# Tuning an antibody Fv against a fungal inhibitor I9 domain

Target, from an Agaricomycetes inhibitor I9 domain-containing protein: MSGKYIVVFKDHASQDQINDYVNQVTNNGGEVTQHYDTVLKGFAAEMPDHLLTSFQASDIIEYVEPDSIVTTQQ

Starting Fv: VH: EVQLVESGAEVKKPGASVKVSCKASGYTFTGGSMHWVRQAPGQRLEWMGWIRVLIGKAKYSQKFQDRVTITRDTSASTAYMELSSLRSEDTAIYYCARYKLVRTVDSNGYVILVLAYWGQGTLVTVSS VL: QSALTQPASVSGSPGQSITISCTGTSSDVGLYQAVSWFQQHPGKAPKLMLYDASNRPSGVSSRFSGSKSGNTASLTISGLQAEDEADYYCSSIGSSYRYVFGGGTKLTVL

In silico complex, binder last:
Amino acid sequence: MSGKYIVVFKDHASQDQINDYVNQVTNNGGEVTQHYDTVLKGFAAEMPDHLLTSFQASDIIEYVEPDSIVTTQQ
Amino acid sequence: EVQLVESGAEVKKPGASVKVSCKASGYTFTGGSMHWVRQAPGQRLEWMGWIRVLIGKAKYSQKFQDRVTITRDTSASTAYMELSSLRSEDTAIYYCARYKLVRTVDSNGYVILVLAYWGQGTLVTVSS
Amino acid sequence: QSALTQPASVSGSPGQSITISCTGTSSDVGLYQAVSWFQQHPGKAPKLMLYDASNRPSGVSSRFSGSKSGNTASLTISGLQAEDEADYYCSSIGSSYRYVFGGGTKLTVL
């Protein structure tokens, strides 16, 4: 089962460290759909649910949240 | 509808502990985090910490980390905040709060977590 | 201690506009920090009025608007009404993704 998630990294995470997690997503048949480096560092991804717990336990990830899109404005 | 319902007011003596509960409904409780914020009379809102509900891992503000413990019971959809070694200056209203995730989907997108949902508050009074 | 500074009070007459400022360091308010505004009536929990400096949640009146410039965010209330009398707090995400609140501003409607 796959789901849509937002992954947010600690302030000091390097791009190489972040790229390692991007590769874990794609190597497991997922897709990173958007990168964030303004306000919070991270990415949005569709990824297998089994990655969720291991990402949440990571030393460089602040949190992994279900992706619940709230369209900001017109 | 997201609702956060907190336990009732408490009166405590200095040196005691208090444990405030926050029962959540209207969303998947394990699908996010819960925050705790307090407000002493006439004073500012003060963030105390949060818990990642699924894995039970908490993070605390430096001011409170020696005395605060944030936990949850996923089967009861309830978060808890326990503050030990109470002092008179701990007299305050204690709120649980939940984020709302906000992001855009275009090329200039960003993501934030905003404390949009609040419990009704629990008054804790510490007096001799 | 809060790193976000707000005036202690502001006042205005019904129908007028008022602005409440929230000033911090570049790490608190600047390019990389989101700013939210909360309204709190006595005895009530805070209510989110604006997020990311200028965005209104559903159900919040268009009389509430906001902006951010440099290290200062502003909340503007136009067409001031008696029910707007409340305390107003700004907040941002500080270092290590911790929430920081301003000291609050008491709005009096005369």

The site centred on the target's strands, with hydrophobic and aromatic I6, V8, Y36 and Y63 alongside acidic E62 and E65. Loop residues D11, L40 and D67 and a helix carrying Q56 completed it. Binder residues are marked HC (heavy chain) or LC (light chain), and unmarked residues are the target's. Numbering is sequential along each chain.

All structures and outcomes here were computed, and none was tested experimentally.

## CDR-H3 and its neighbours

Trial 1 made HC L54I, D106I and L113Y, and the binder was predicted to lose affinity relative to the starting design. HC L54 had packed on Q56, HC D106 had hydrogen-bonded to Q34 through backbone, and HC L113 had rested on Y63. The variant could not be placed reliably, so its contacts offered no explanation.

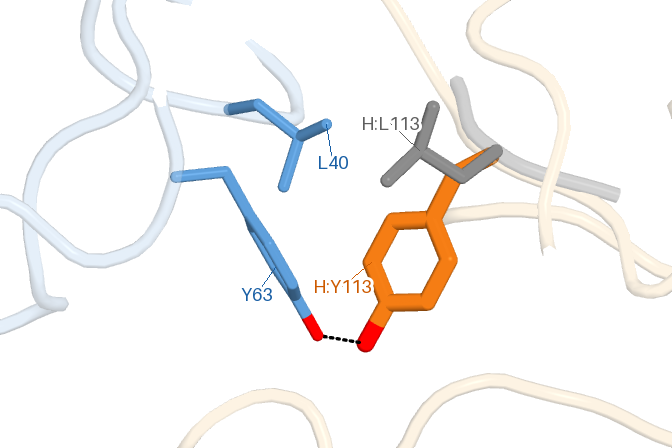
HC L113Y near L40 and Y63, with the old side chain gray, the new one orange and target residues blue. Dashes in these pictures mark polar contacts in a single prediction; some don't hold up in repeat predictions, and the text doesn't count them.

Trial 2 combined HC Y99K and R103M with LC N55S, and estimated affinity was lower than that of the working design, still the original. The new pose was uncertain. Methionine could not have reproduced HC R103's salt bridge to D67 or its hydrogen bonds to Q34 and Y36, a plausible cost, though HC Y99 had also bonded to E65.

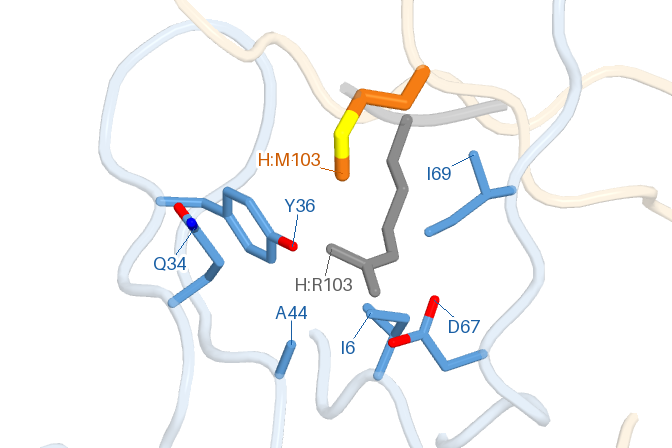
HC R103M with I6, Q34, Y36 and D67.

For trial 3, HC L101Y and T104V with LC Y97M, predicted binding deteriorated. HC L101 had packed on I6 and E65, while LC Y97 had covered V8 and L40 and hydrogen-bonded to D11 and the F9 backbone. With no dependable pose, the cause stayed open.

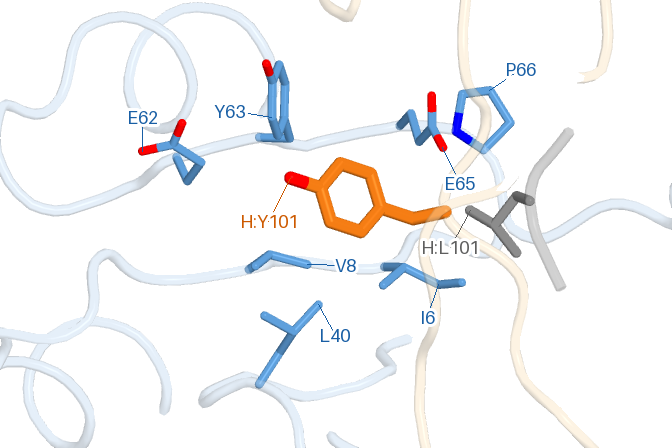
HC L101Y with I6, V8, Y63 and E65.

Trial 4 tried HC I112L alone, and the model indicated essentially unaltered binding. Leucine packed on V39, which isoleucine had only grazed, but LC S96 lost its backbone hydrogen bond to D11. The two effects may have cancelled, and the mutation was not kept.

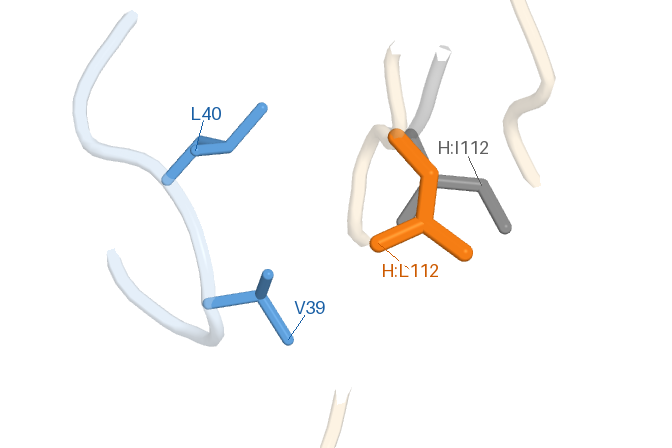
HC I112L beside V39 and L40.

## The P66 edge and the Y36 face

After HC G32H in trial 5, the binder was expected to gain affinity. Glycine had hardly reached E65, whereas histidine packed on P66, and neighbouring HC S33 gained a backbone hydrogen bond to E65. The ring apparently filled unused space against the proline. This became the working design.

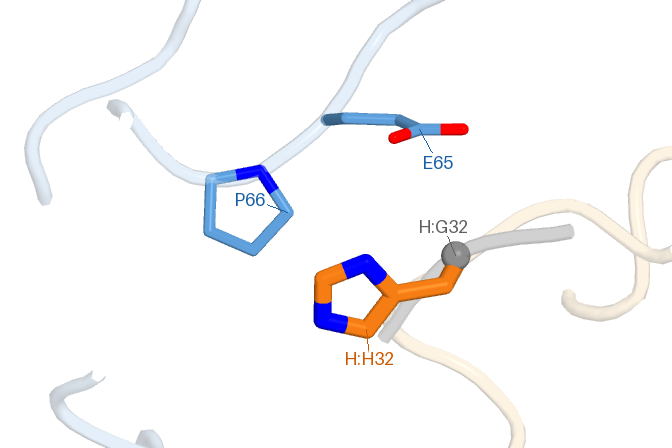
HC G32H beside E65 and P66.

Trial 6 paired HC G109S with V111I, and estimated affinity was higher than the working design's. Where glycine had made little contact, serine hydrogen-bonded to Q34, packed on Y36 and made a backbone bond to T38. Isoleucine kept valine's contacts with I6, Y36 and L40 and reached V8 and G42, as suits a larger side chain on a hydrophobic patch. Either could have helped, and both were carried forward.

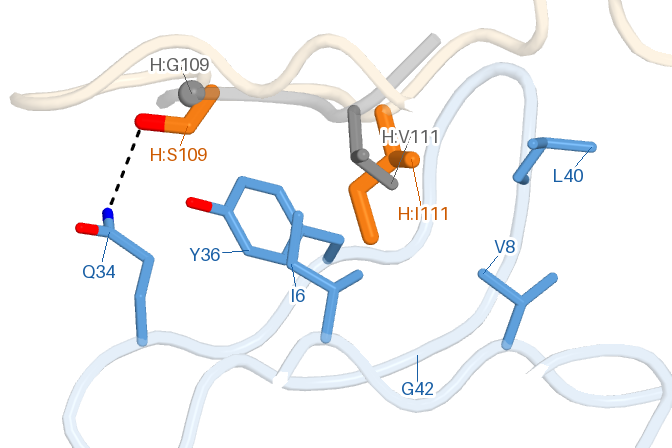
HC V111I and G109S with I6, V8, Q34, Y36 and L40.

## The helix and the V8/L40 patch

For trial 7, HC R52L and I55T with LC G30R, predicted binding deteriorated sharply. HC R52 had hydrogen-bonded to the backbone of Q56, I61 and E62, which a leucine side chain cannot do. HC T55 kept Q56 but lost T53, and the HC H32 contact with P66 disappeared. LC R30 gained a salt bridge to D11, evidently too little to compensate.

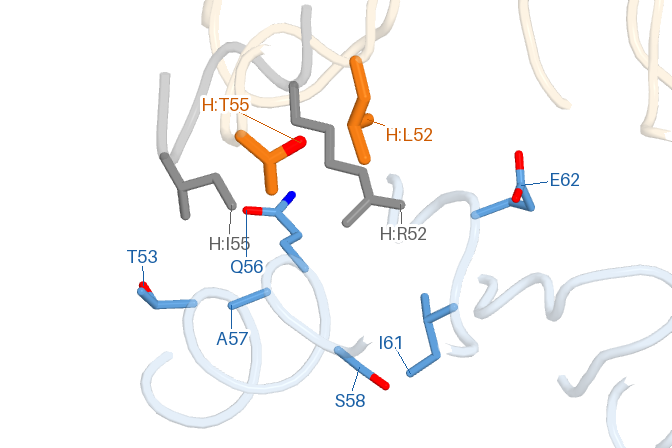
HC R52L and I55T with T53, Q56, I61 and E62.

Trial 8 made HC Y99R and I111S with LC Y97F, and the model indicated severely impaired binding. No trustworthy pose emerged. A small polar serine would poorly replace HC I111 on its hydrophobic patch, and phenylalanine lacks the LC Y97 hydroxyl, but neither effect was isolated.

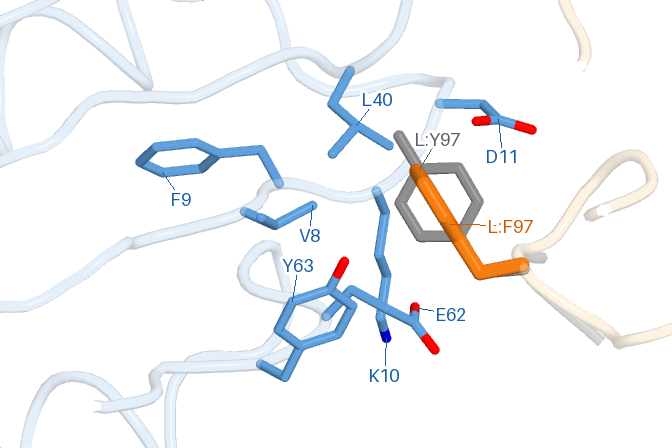
LC Y97F with V8, F9, D11 and L40.

After HC D106S and I111L with LC Y97F in trial 9, a large loss in affinity was predicted. LC F97 packed as tyrosine had but lost the hydrogen bond to the F9 backbone. HC L111 no longer reached V8 or G42, and HC R103 came off I6 and A44. Both the hydroxyl and isoleucine's shape may have mattered.

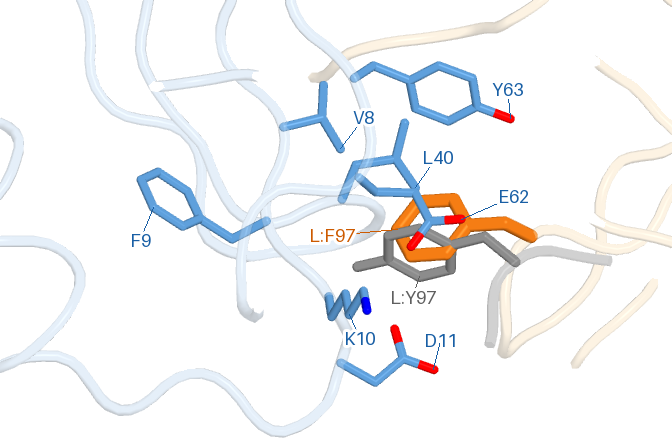
LC Y97F with F9, K10, E62 and Y63.

Trial 10 combined HC A58T, Y99L and L113F, and estimated affinity was higher. HC L99 packed on Y63, which tyrosine had by then only brushed. HC F113 kept leucine's Y63 contact and added V8 and L40, suggesting that the broader ring covered this hydrophobic surface better. HC position 58 stayed off the target. All three joined the working design.

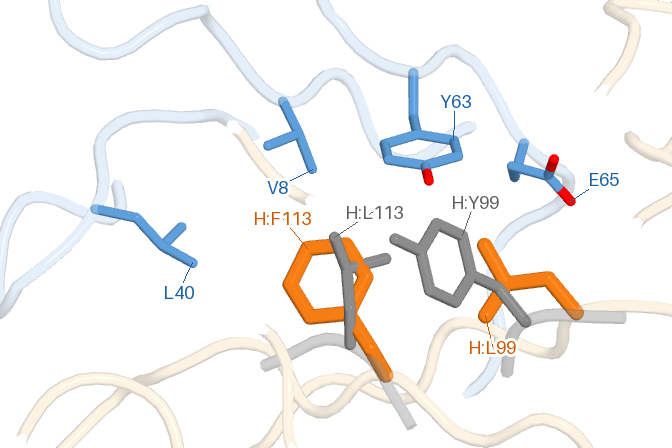
HC L113F and Y99L with V8, L40, Y63 and E65.

## The rim of the site

For trial 11, HC G31L with LC Y32F and Y99W, predicted binding improved. HC L31 gave P66 a nonpolar partner where glycine had offered little, although HC H32 lost a hydrogen bond to E65. LC F32 made no stable contact and LC W99 only skimmed Y63. The proline packing was the most visible candidate explanation, and the whole set was retained.

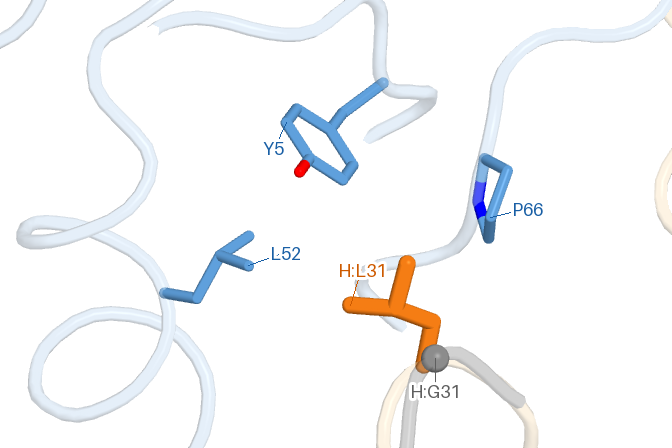
HC G31L with Y5, L52 and P66.

Trial 12 tried HC V105I, and the model indicated about the same binding. Both side chains packed on I69, so the extra carbon found no new partner. Valine stayed.

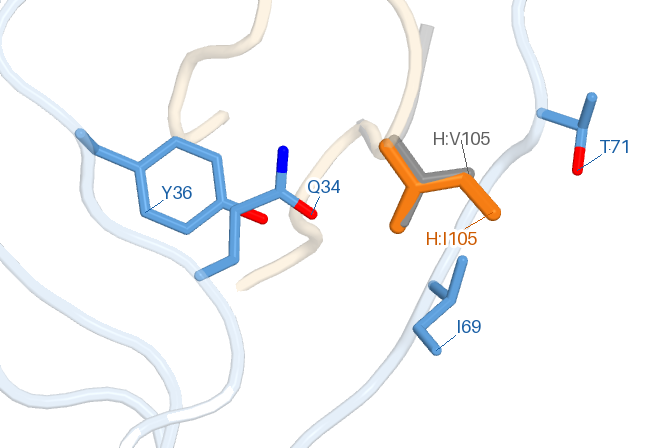
HC V105I with Y36, I69 and T71.

After HC R52N and V102L with LC L31I in trial 13, the binder was expected to gain affinity. HC N52 gave up arginine's backbone bonds but hydrogen-bonded to Q56 and removed a positive charge near K10. Unlike the earlier leucine, it preserved a polar link to the helix, and HC K57 now bonded to the Q56 backbone. HC L102 added S68 to its V70 contact, and LC I31 packed on V39 and L40. Credit could not be divided, and all three were kept.

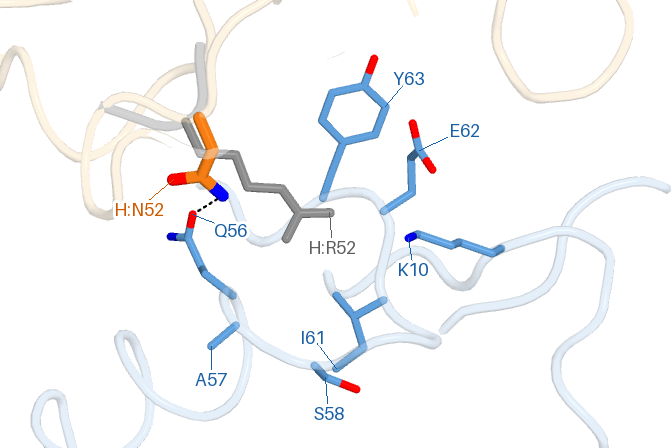
HC R52N with K10, Q56, I61 and E62.

## Around Y63 and E65

Trial 14 made HC L99I, L101Q and S109D, and estimated affinity was far lower than the working design's. HC I99 still met Y63, but HC Q101 lost the E65 packing, and HC D109 lost the Q34 bond and most contact with Y36. Polar or charged groups may have fitted these closely packed positions poorly.

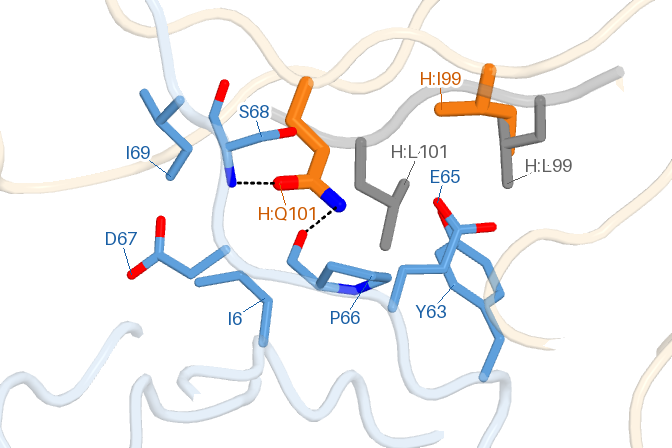
HC L101Q and L99I with I6, Y63 and E65.

For trial 15, HC L99T with LC Y97W, predicted binding deteriorated. Threonine traded Y63 packing for a hydrogen bond to E65. Tryptophan lost contact with F9 and K10, including the backbone bond, while HC F113 left V8 and L40. The bulkier ring may have crowded that shared patch.

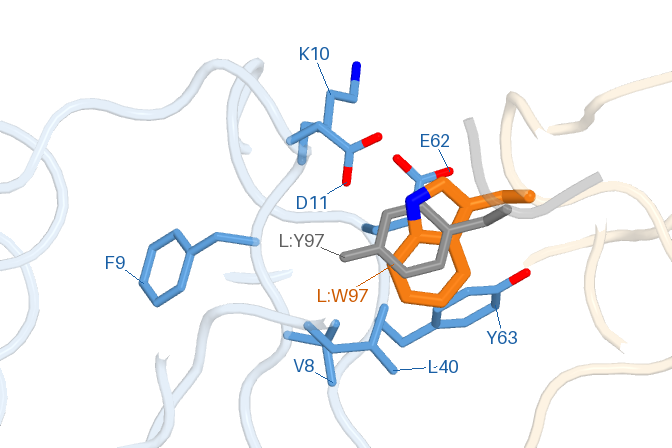
LC Y97W with V8, F9, K10 and L40.

Trial 16 paired HC L99Y with T104L, and the model indicated severely impaired binding. HC Y99 still packed on Y63, but HC L104 lost threonine's V70 packing and backbone bond to Y36. HC S33 also left Y63 and HC L101 left E65, so either mutation might have shifted the loop.

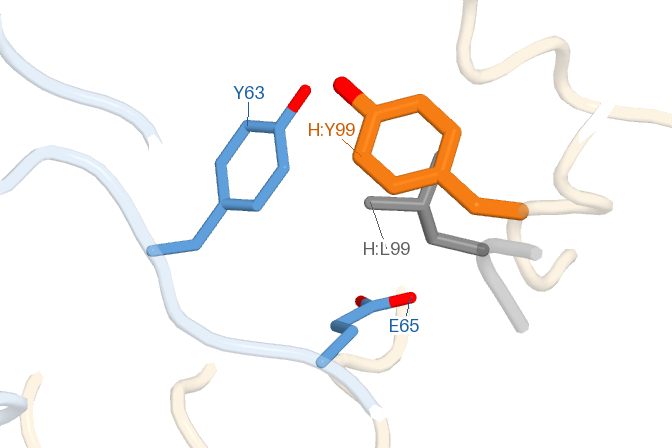
HC L99Y beside Y63 and E65.

## The whole interface

The best design came from trial 13, with a confidently modelled interface and predicted binding far better than the start's: VH: EVQLVESGAEVKKPGASVKVSCKASGYTFTLHSMHWVRQAPGQRLEWMGWINVLIGKTKYSQKFQDRVTITRDTSASTAYMELSSLRSEDTAIYYCARLKLLRTVDSNSYIIFVLAYWGQGTLVTVSS VL: QSALTQPASVSGSPGQSITISCTGTSSDVGIFQAVSWFQQHPGKAPKLMLYDASNRPSGVSSRFSGSKSGNTASLTISGLQAEDEADYYCSSIGSSYRWVFGGGTKLTVL

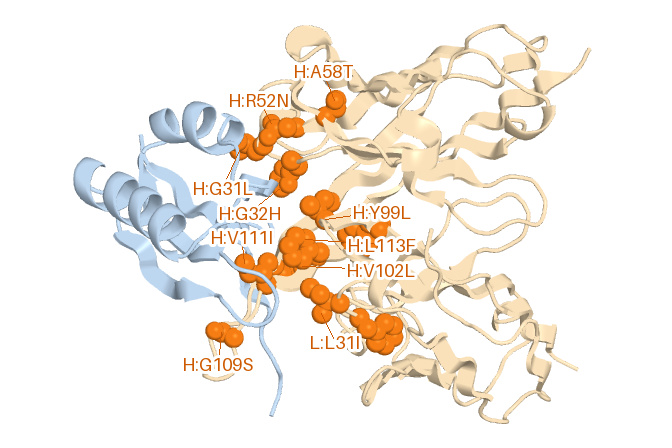
The final complex, with the target pale blue, the binder pale orange and side chains that differ from the start as orange spheres.

The predictions favored hydrophobic coverage of I6, V8, L40 and Y63, supplied by HC L99, L101, I111 and F113 together with LC Y97. At the edges they favored side chains over glycine: HC L31 and H32 against P66, and a small, neutral HC S109 against Q34 and Y36.

The favored polar anchors were HC R103 at D67, HC K59 at E62, HC T104 at Y36, a hydrogen-bonding HC 52 at Q56, and LC Y97 at the F9 backbone. Every variant that replaced LC Y97 had weaker predicted binding, although each carried other mutations.

With the same caveat, the predictions argued against polar replacements at HC 101 and 111, charge at HC 99 and 109, and nonpolar replacements at HC 52, 103 and 104. Conservative swaps at HC 105 and 112 made little predicted difference.